# Substitutions in a minibinder against a halobacterial output domain-containing protein

The target was a halobacterial output domain-containing protein from Rhodobacterales, or possibly one domain of it.

Target sequence: MRLEPTPEGGFVIDAQDLGPLLGVDAAQVPDLMREGHLTRRFERGEGEDLGRFRLTFRYGTVTVRLVLTADGTVIEQSRILGAVPS

Starting binder sequence: PNKLKKDLDGVEGLTVAMLPFKMIKKGELKTFFAILPVPEGASEEEIRRVFEKIKERFIKKHQ

Predicted complex (target, then binder):
């Protein structure tokens, strides 16, 4: 899976790809955002992780993490259920 | 798990703004999400302007 990077440092993703990652219907994602139910974090790697980025979505007890390269290629993906670990 | 944290030296994350938008692709109306890491204190107007640029460029490129 690949997200399309933008010059502004963002990405574009197809809803048909994002929905399954979150375990929800893609049409529900805007409502989850509006209601404050979907938290989102973006991290830049340093040191040995230079050039990699991590995008974290959290909704309910679900945590989804994507590790991306600068061209938007997803090189690692995880979905964690249950109690929220650090 | 703990292993996932070590992939990125534990760097503190930025808040992420997201914007849904639609375009017609192959005769079907499809939805996309623009995702933008934002610095703390960024204005809503500035974020909106950036999203409009992202959306417009993507649609022009992929129509």
């Amino acid at each position: 899976m690949r997200l399309e990077p933008t010059p502004e440092g963002g990405f574009v993703i197809d809803a048909q790809d994002l929905g399954p990652l979150l375990g929800v219907d893609a049409a529900q994602v805007p409502d989850l955002m509006r209601e404050g139910h979907l938290t989102r974090r973006f991290e830049r790697g340093e040191g040995e992780d230079l050039g990699r980025f991590r995008l974290t979505f959290r909704y309910g007890t679900v945590t989804v993490r994507l590790v991306l390269t600068a061209d938007g290629t997803v090189i690692e993906q995880s979905r964690i259920l249950g109690a929220v670990p650090s | 798990p703990n292993k996932l944290k070590k992939d990125l030296d534990g760097v503190e994350g930025l808040t992420v703004a997201m914007l849904p938008f639609k375009m017609i692709k192959k005769g079907e109306l499809k939805t996309f999400f623009a995702i933008l890491p934002v610095p703390e204190g960024a204005s809503e107007e500035e974020i909106r302007r950036v999203f409009e640029k992202i959306k417009e460029r993507f649609i022009k490129k992929h129509q």

All structures and binding outcomes below were computed rather than measured.

## Trial 1: K3R

For K3R, the model expected binding to hold. Binder Lys3 lay in a loop without a consistent target contact, and arginine, which kept the positive charge, found no partner either. The starting design remained the parent.

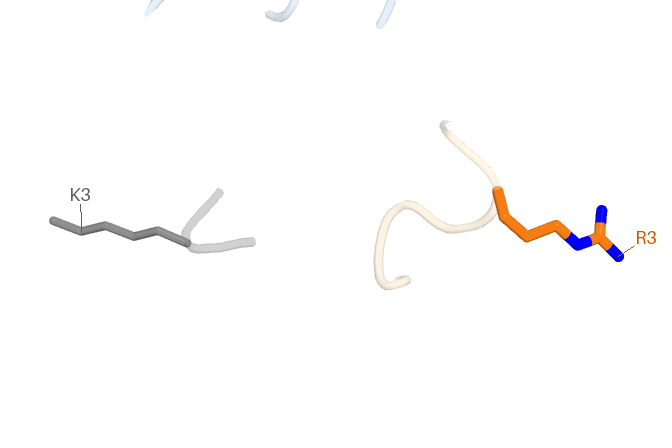
K3R is shown with the old side chain (gray) overlaid on the new pose (orange), and no target residue (blue in other close-ups) near enough to draw. In every panel, a dashed line is a polar contact in that particular model; the description keeps to bonds found in a majority of the models.

## Trial 2: F58R

F58R was predicted to be severely detrimental to binding. In the binder helix, Phe58 had rested against target Glu4 and Val12. Arginine still reached Val12 and formed a salt bridge with Glu4, but binder His62 and Val16 lost their hydrogen bonds to target Glu4 and Arg40, respectively. The charge pair apparently could not replace aromatic packing, and Phe58 was retained.

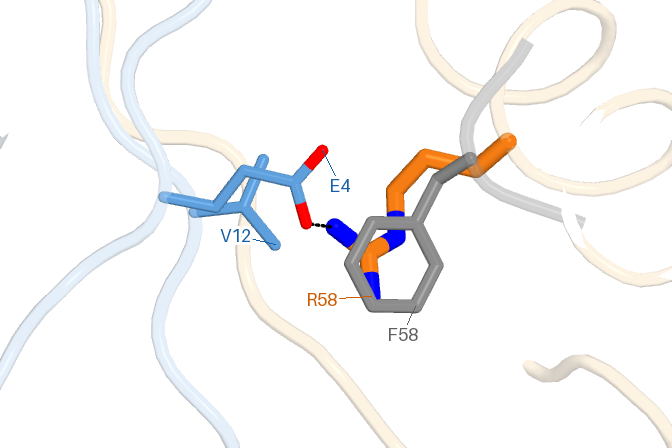
F58R is shown beside target Glu4 and Val12.

## Trial 3: F33I/A34I

Per the model, F33I/A34I probably raised affinity. In the binder's third strand, Ile33 kept the backbone hydrogen bond to target Ile13 while exchanging packing against Leu18 and Pro30 for Ile13 and Met33. Binder residue 34 only grazed target Phe11 and Val12, before and after. Isoleucine favors strands and may have suited this nonpolar patch, but neither substitution was tested alone. The variant became the parent.

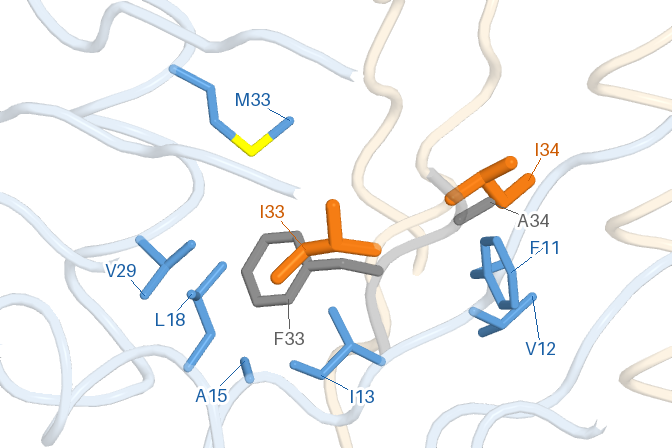
F33I/A34I is shown with target Phe11, Val12, Ile13, Ala15, Leu18, Val29 and Met33.

## Trial 4: K5W

For the K5W variant, predicted binding strength grew. Lys5, in the binder's first strand, had no lasting partner, whereas tryptophan lay against target Glu43, Arg44, Gly45, Asp49, Arg52, Phe53, Arg54 and Val67. Binder Lys6 and Leu8 also gained backbone hydrogen bonds to target Arg44 and Phe42, respectively. The broad indole ring plausibly anchored this segment alongside the target strand. K5W was carried forward.

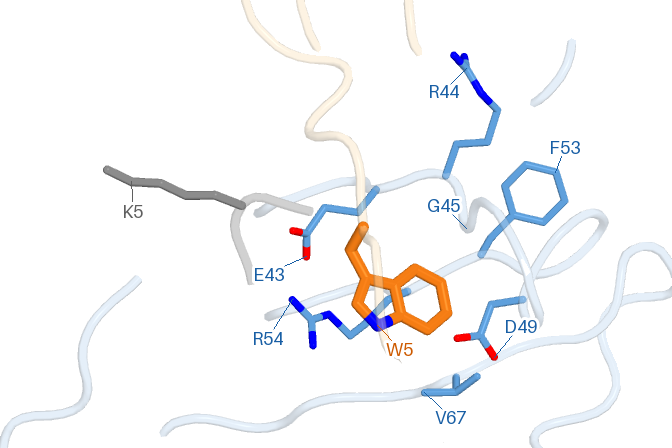
K5W is shown, old binder overlaid on the new pose, with target residues including Arg44, Phe53, Arg54 and Val67.

## Trial 5: K3R/L36F

Benchmarked against the parent, K3R/L36F ranked higher for predicted binding. Binder Lys3 by now formed a salt bridge with target Glu76; arginine kept it and added Asp49, despite approaching the like-charged Arg52. In the binder's third strand, Phe36 gave up leucine's packing against target Glu8, Gly9 and Gly10. Binder Asp9 also gained a salt bridge with target Arg40.

Arginine, neutral in trial 1, may have become useful once Trp5 held the segment in place, but its effect could not be separated from that of L36F. Both entered the parent.

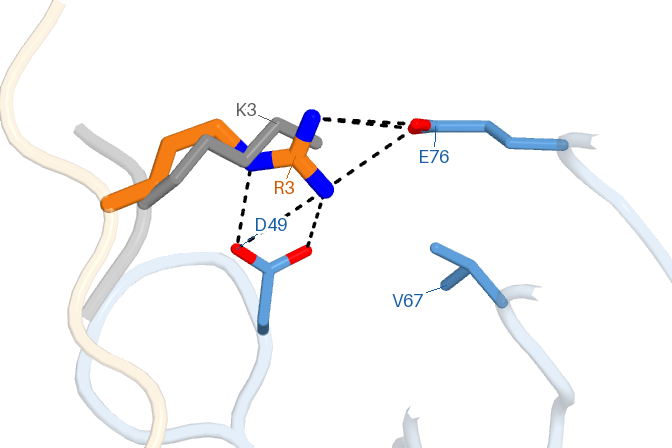
K3R is shown with target Asp49, Val67 and Glu76.

## Trial 6: L8E

Under L8E, modelled binding was impaired. Leu8, in a binder loop, had packed against target Phe42 and Arg44 and shared a backbone hydrogen bond with Phe42. Glutamate made only marginal contact with either, suggesting that the site favored nonpolar packing despite the nearby arginine. The parent was unchanged.

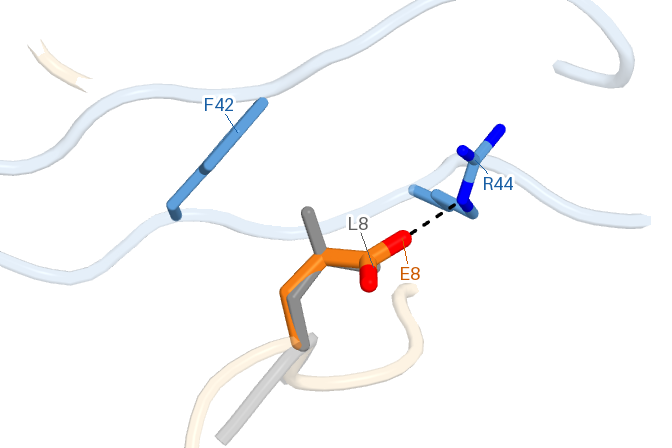
L8E is shown beside target Phe42 and Arg44.

## Trial 7: D7W

For D7W, the model expected binding to fall. Asp7, in the binder's first strand, had formed a salt bridge with target Arg41. Tryptophan instead packed against Arg41 and Glu43 and hydrogen-bonded to the latter, while binder Val16 lost its packing against target Arg40. The bulky ring may have disturbed the surrounding fit, and it was not kept.

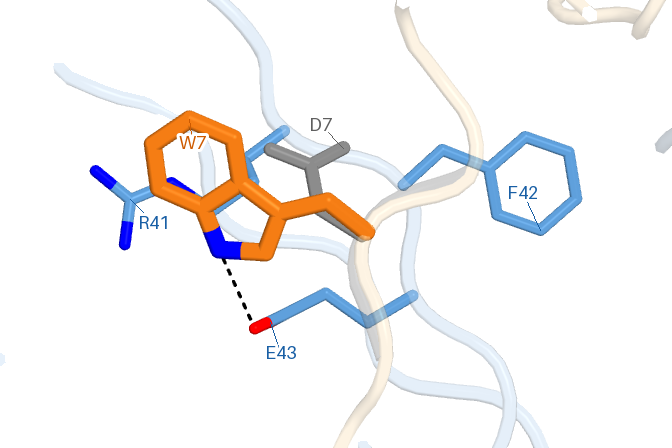
D7W is shown with target Arg41, Phe42 and Glu43.

## Trial 8: E12A

E12A was predicted to be neutral for binding. Neither glutamate nor alanine at this binder loop position engaged the target consistently, so shortening the side chain presumably removed little of value. The parent stood.

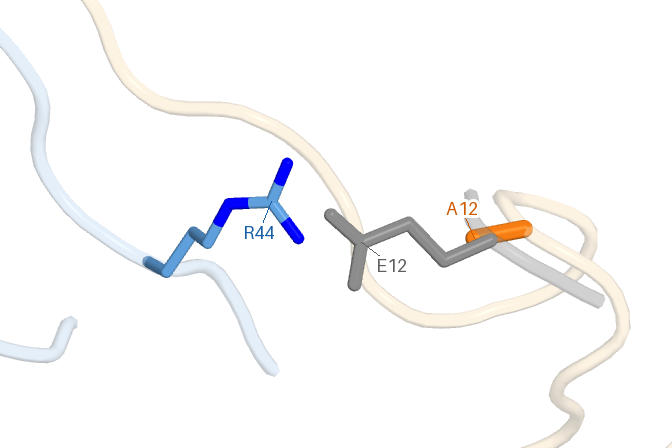
E12A is shown near target Arg44.

## Trial 9: D7P

Per the model, D7P probably did not alter affinity. Binder Pro7 lost the salt bridge to target Arg41 and merely brushed Phe42 and Glu43. The bridge thus appeared dispensable, making bulk a likelier explanation for trial 7 than lost charge. Asp7 was retained.

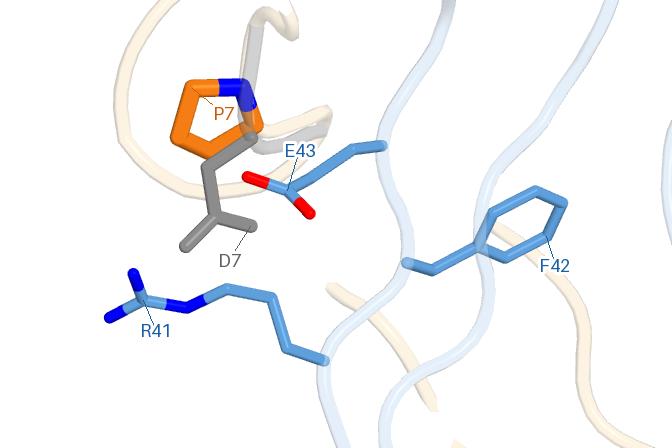
D7P is shown beside target Arg41, Phe42 and Glu43.

## Trial 10: D7F/D9Q

For D7F/D9Q, computed binding strength shrank. Binder Asp7 and Asp9 had formed salt bridges with target Arg41 and Arg40, respectively, and both were lost. Gln9 found no stable partner, while Phe7 contacted much of the site that Trp5 occupied in the parent, including target Phe53 and Val67. A second aromatic ring may have shifted the strand, although either substitution could have been responsible. Neither was kept.

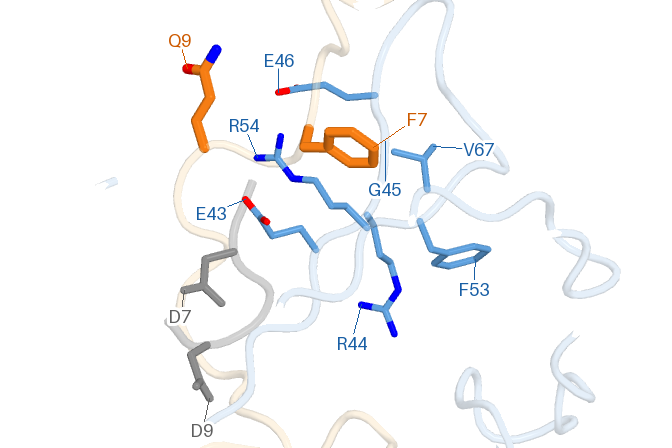
D7F/D9Q is shown, old binder overlaid on the new pose, with target residues including Glu43, Arg44, Phe53 and Val67.

## Trial 11: P20D

P20D ranked about equally with the parent for predicted binding. Pro20, in the binder's second strand, had rested on target Pro30 and Met33. Aspartate kept the Pro30 contact and traded Met33 for a salt bridge with Arg34, apparently an even exchange. Pro20 stayed.

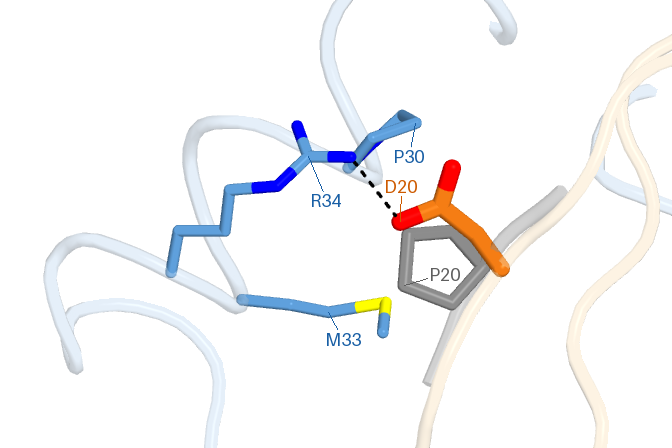
P20D is shown with target Pro30, Met33 and Arg34.

## Trial 12: D7S

Under D7S, predicted binding was preserved. Binder Ser7 only skimmed target Arg41, Phe42 and Glu43. As with proline, a compact residue gave up the Arg41 salt bridge at no evident cost. The parent was unchanged.

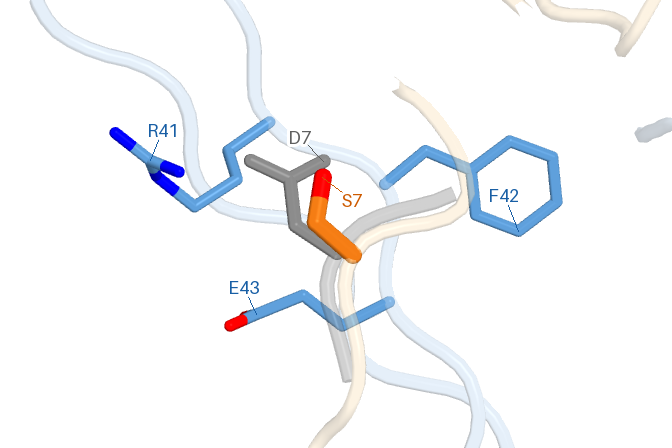
D7S is shown near target Arg41, Phe42 and Glu43.

## Trial 13: F32L

For F32L, the model expected binding to hold. In the binder's third strand, leucine covered target Val12 and Asp14 as phenylalanine had, suggesting that this packing did not require a ring. Phe32 was retained.

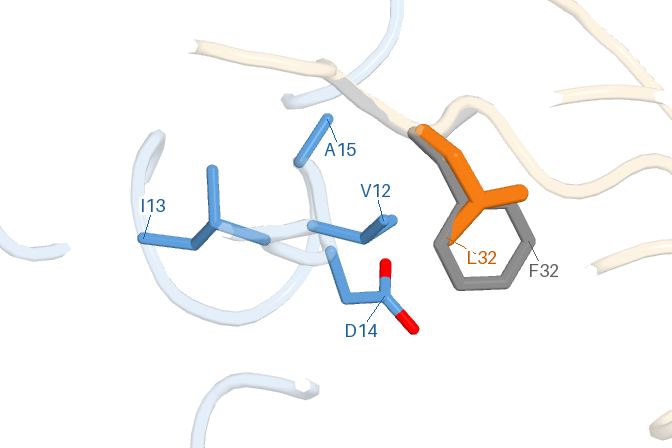
F32L is shown with target Val12, Ile13, Asp14 and Ala15.

## Trial 14: K53Y

K53Y was predicted to be neutral for binding. From the binder helix, both lysine and tyrosine scarcely reached target Glu8, so the position was probably too peripheral to matter. The substitution was not adopted.

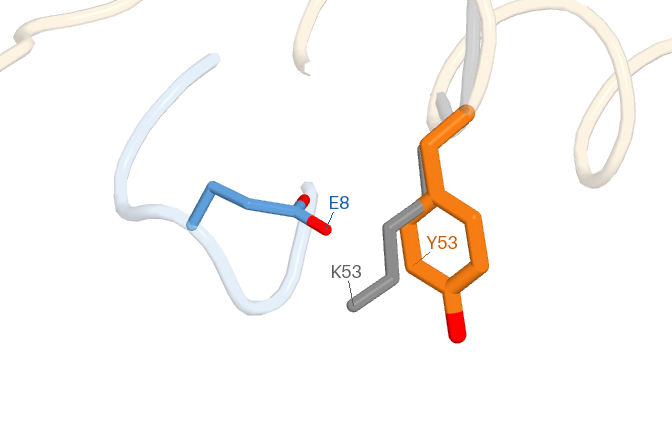
K53Y is shown near target Glu8.

## Trial 15: I33V

Per the model, I33V probably left affinity unaltered. Binder Val33 kept the backbone hydrogen bond to target Ile13 and packed against Ile13 and Met33, but no longer against Ala15 or Val29. A smaller β-branched side chain seemed sufficient, though the parent kept Ile33.

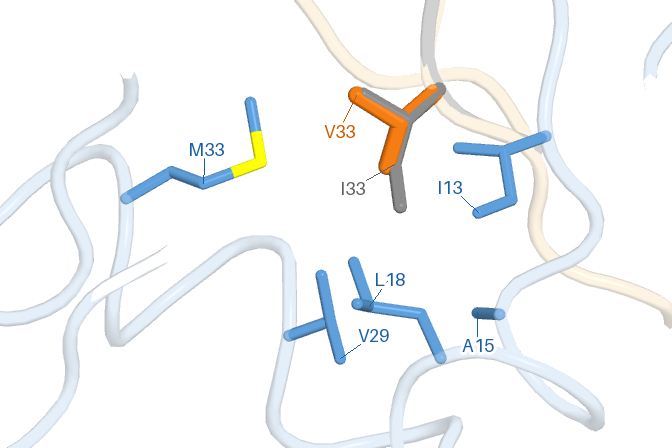
I33V is shown with target Ile13, Ala15, Leu18, Val29 and Met33.

## Trial 16: E12M

For E12M, computed binding strength persisted. Unlike glutamate, binder Met12 reached target Arg44, but the added contact brought no evident benefit. Together with E12A, this suggested a permissive loop position. The parent stood.

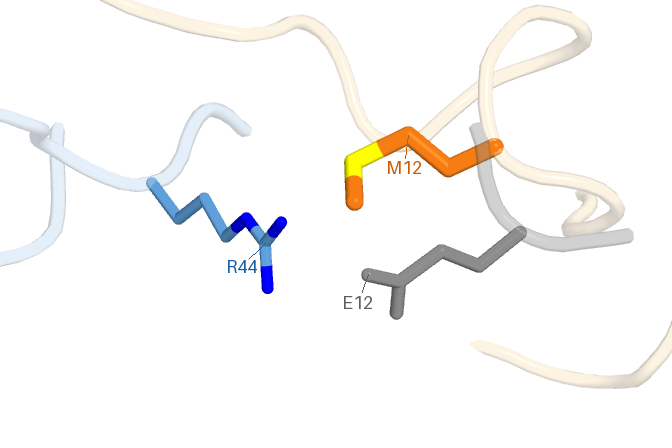
E12M is shown beside target Arg44.

## Trial 17: F32Y/R57E

F32Y/R57E ranked about level with the parent for predicted binding. Binder Tyr32 preserved the packing against target Val12 and Asp14. In the binder helix, Glu57 lost arginine's contact with target Pro7 and its salt bridge with Glu8. The contacts did not explain why these losses were tolerated. Neither substitution was adopted.

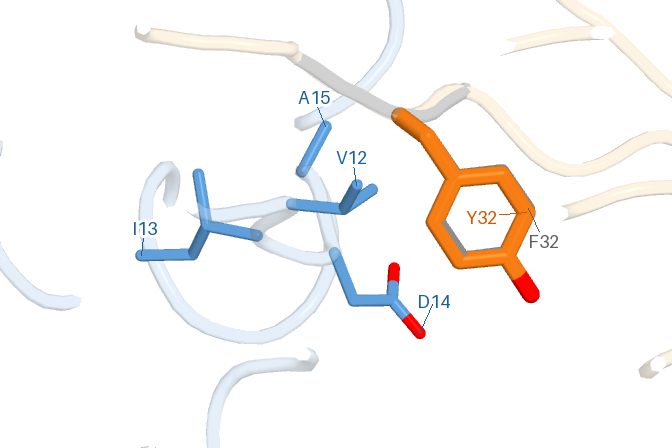
F32Y is shown with target Val12, Ile13, Asp14 and Ala15.

## Trial 18: I34Q/F58D

Under I34Q/F58D, modelled binding was severely impaired. Binder Gln34 gained packing against target Val12, but Asp58 hardly reached target Glu4 or Val12, and binder His62 lost its hydrogen bond to Glu4. Removing the ring and placing an acid near Glu4 was a plausible cause, consistent with trial 2, although I34Q may have contributed. The parent was retained.

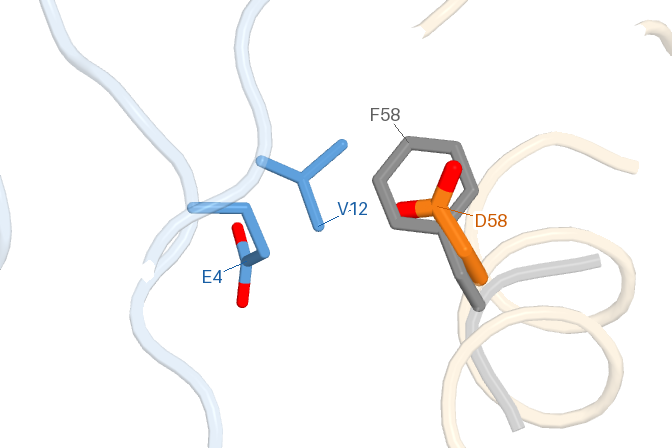
F58D is shown beside target Glu4 and Val12.

## Final design and target preferences

The best design was the trial 5 variant, carrying K3R/K5W/F33I/A34I/L36F. It ranked far above the start for predicted binding, and its interface was modelled with confidence.

Final binder sequence: PNRLWKDLDGVEGLTVAMLPFKMIKKGELKTFIIIFPVPEGASEEEIRRVFEKIKERFIKKHQ

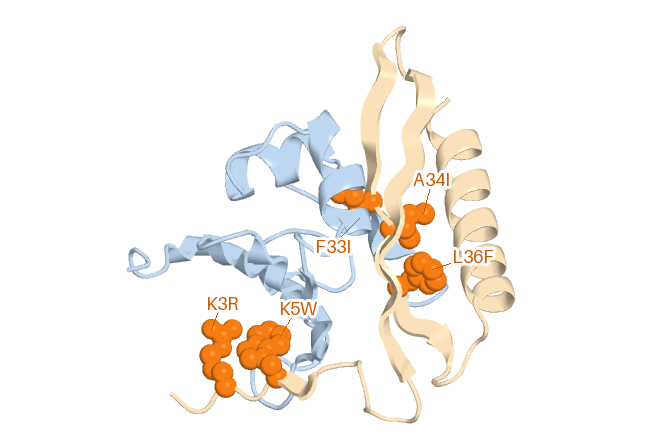
The final complex is shown with the target pale blue, the binder pale orange and the side chains of K3R/K5W/F33I/A34I/L36F as orange spheres.

The predictions favored backbone pairing along two target segments, supported by nonpolar side chains. Along target Arg40 to Glu46, they favored a large aromatic at binder position 5 and leucine at 8, with Arg3 near target Asp49 and Glu76 as a possible aid. Along target Phe11 to Ala15, binder Thr31, Ile33 and Ile35 supplied the pairing; isoleucine or valine suited position 33, and phenylalanine or leucine suited 32. In the binder helix, they favored the ring of Phe58 against target Glu4 and Val12.

The predictions disfavored charged residues at binder position 58, glutamate at 8 and, apparently, bulky aromatics at 7. Binder positions 12, 20 and 53 tolerated the substitutions tried, and the salt bridges from binder Asp7 and Arg57 seemed to matter less than the nonpolar anchors.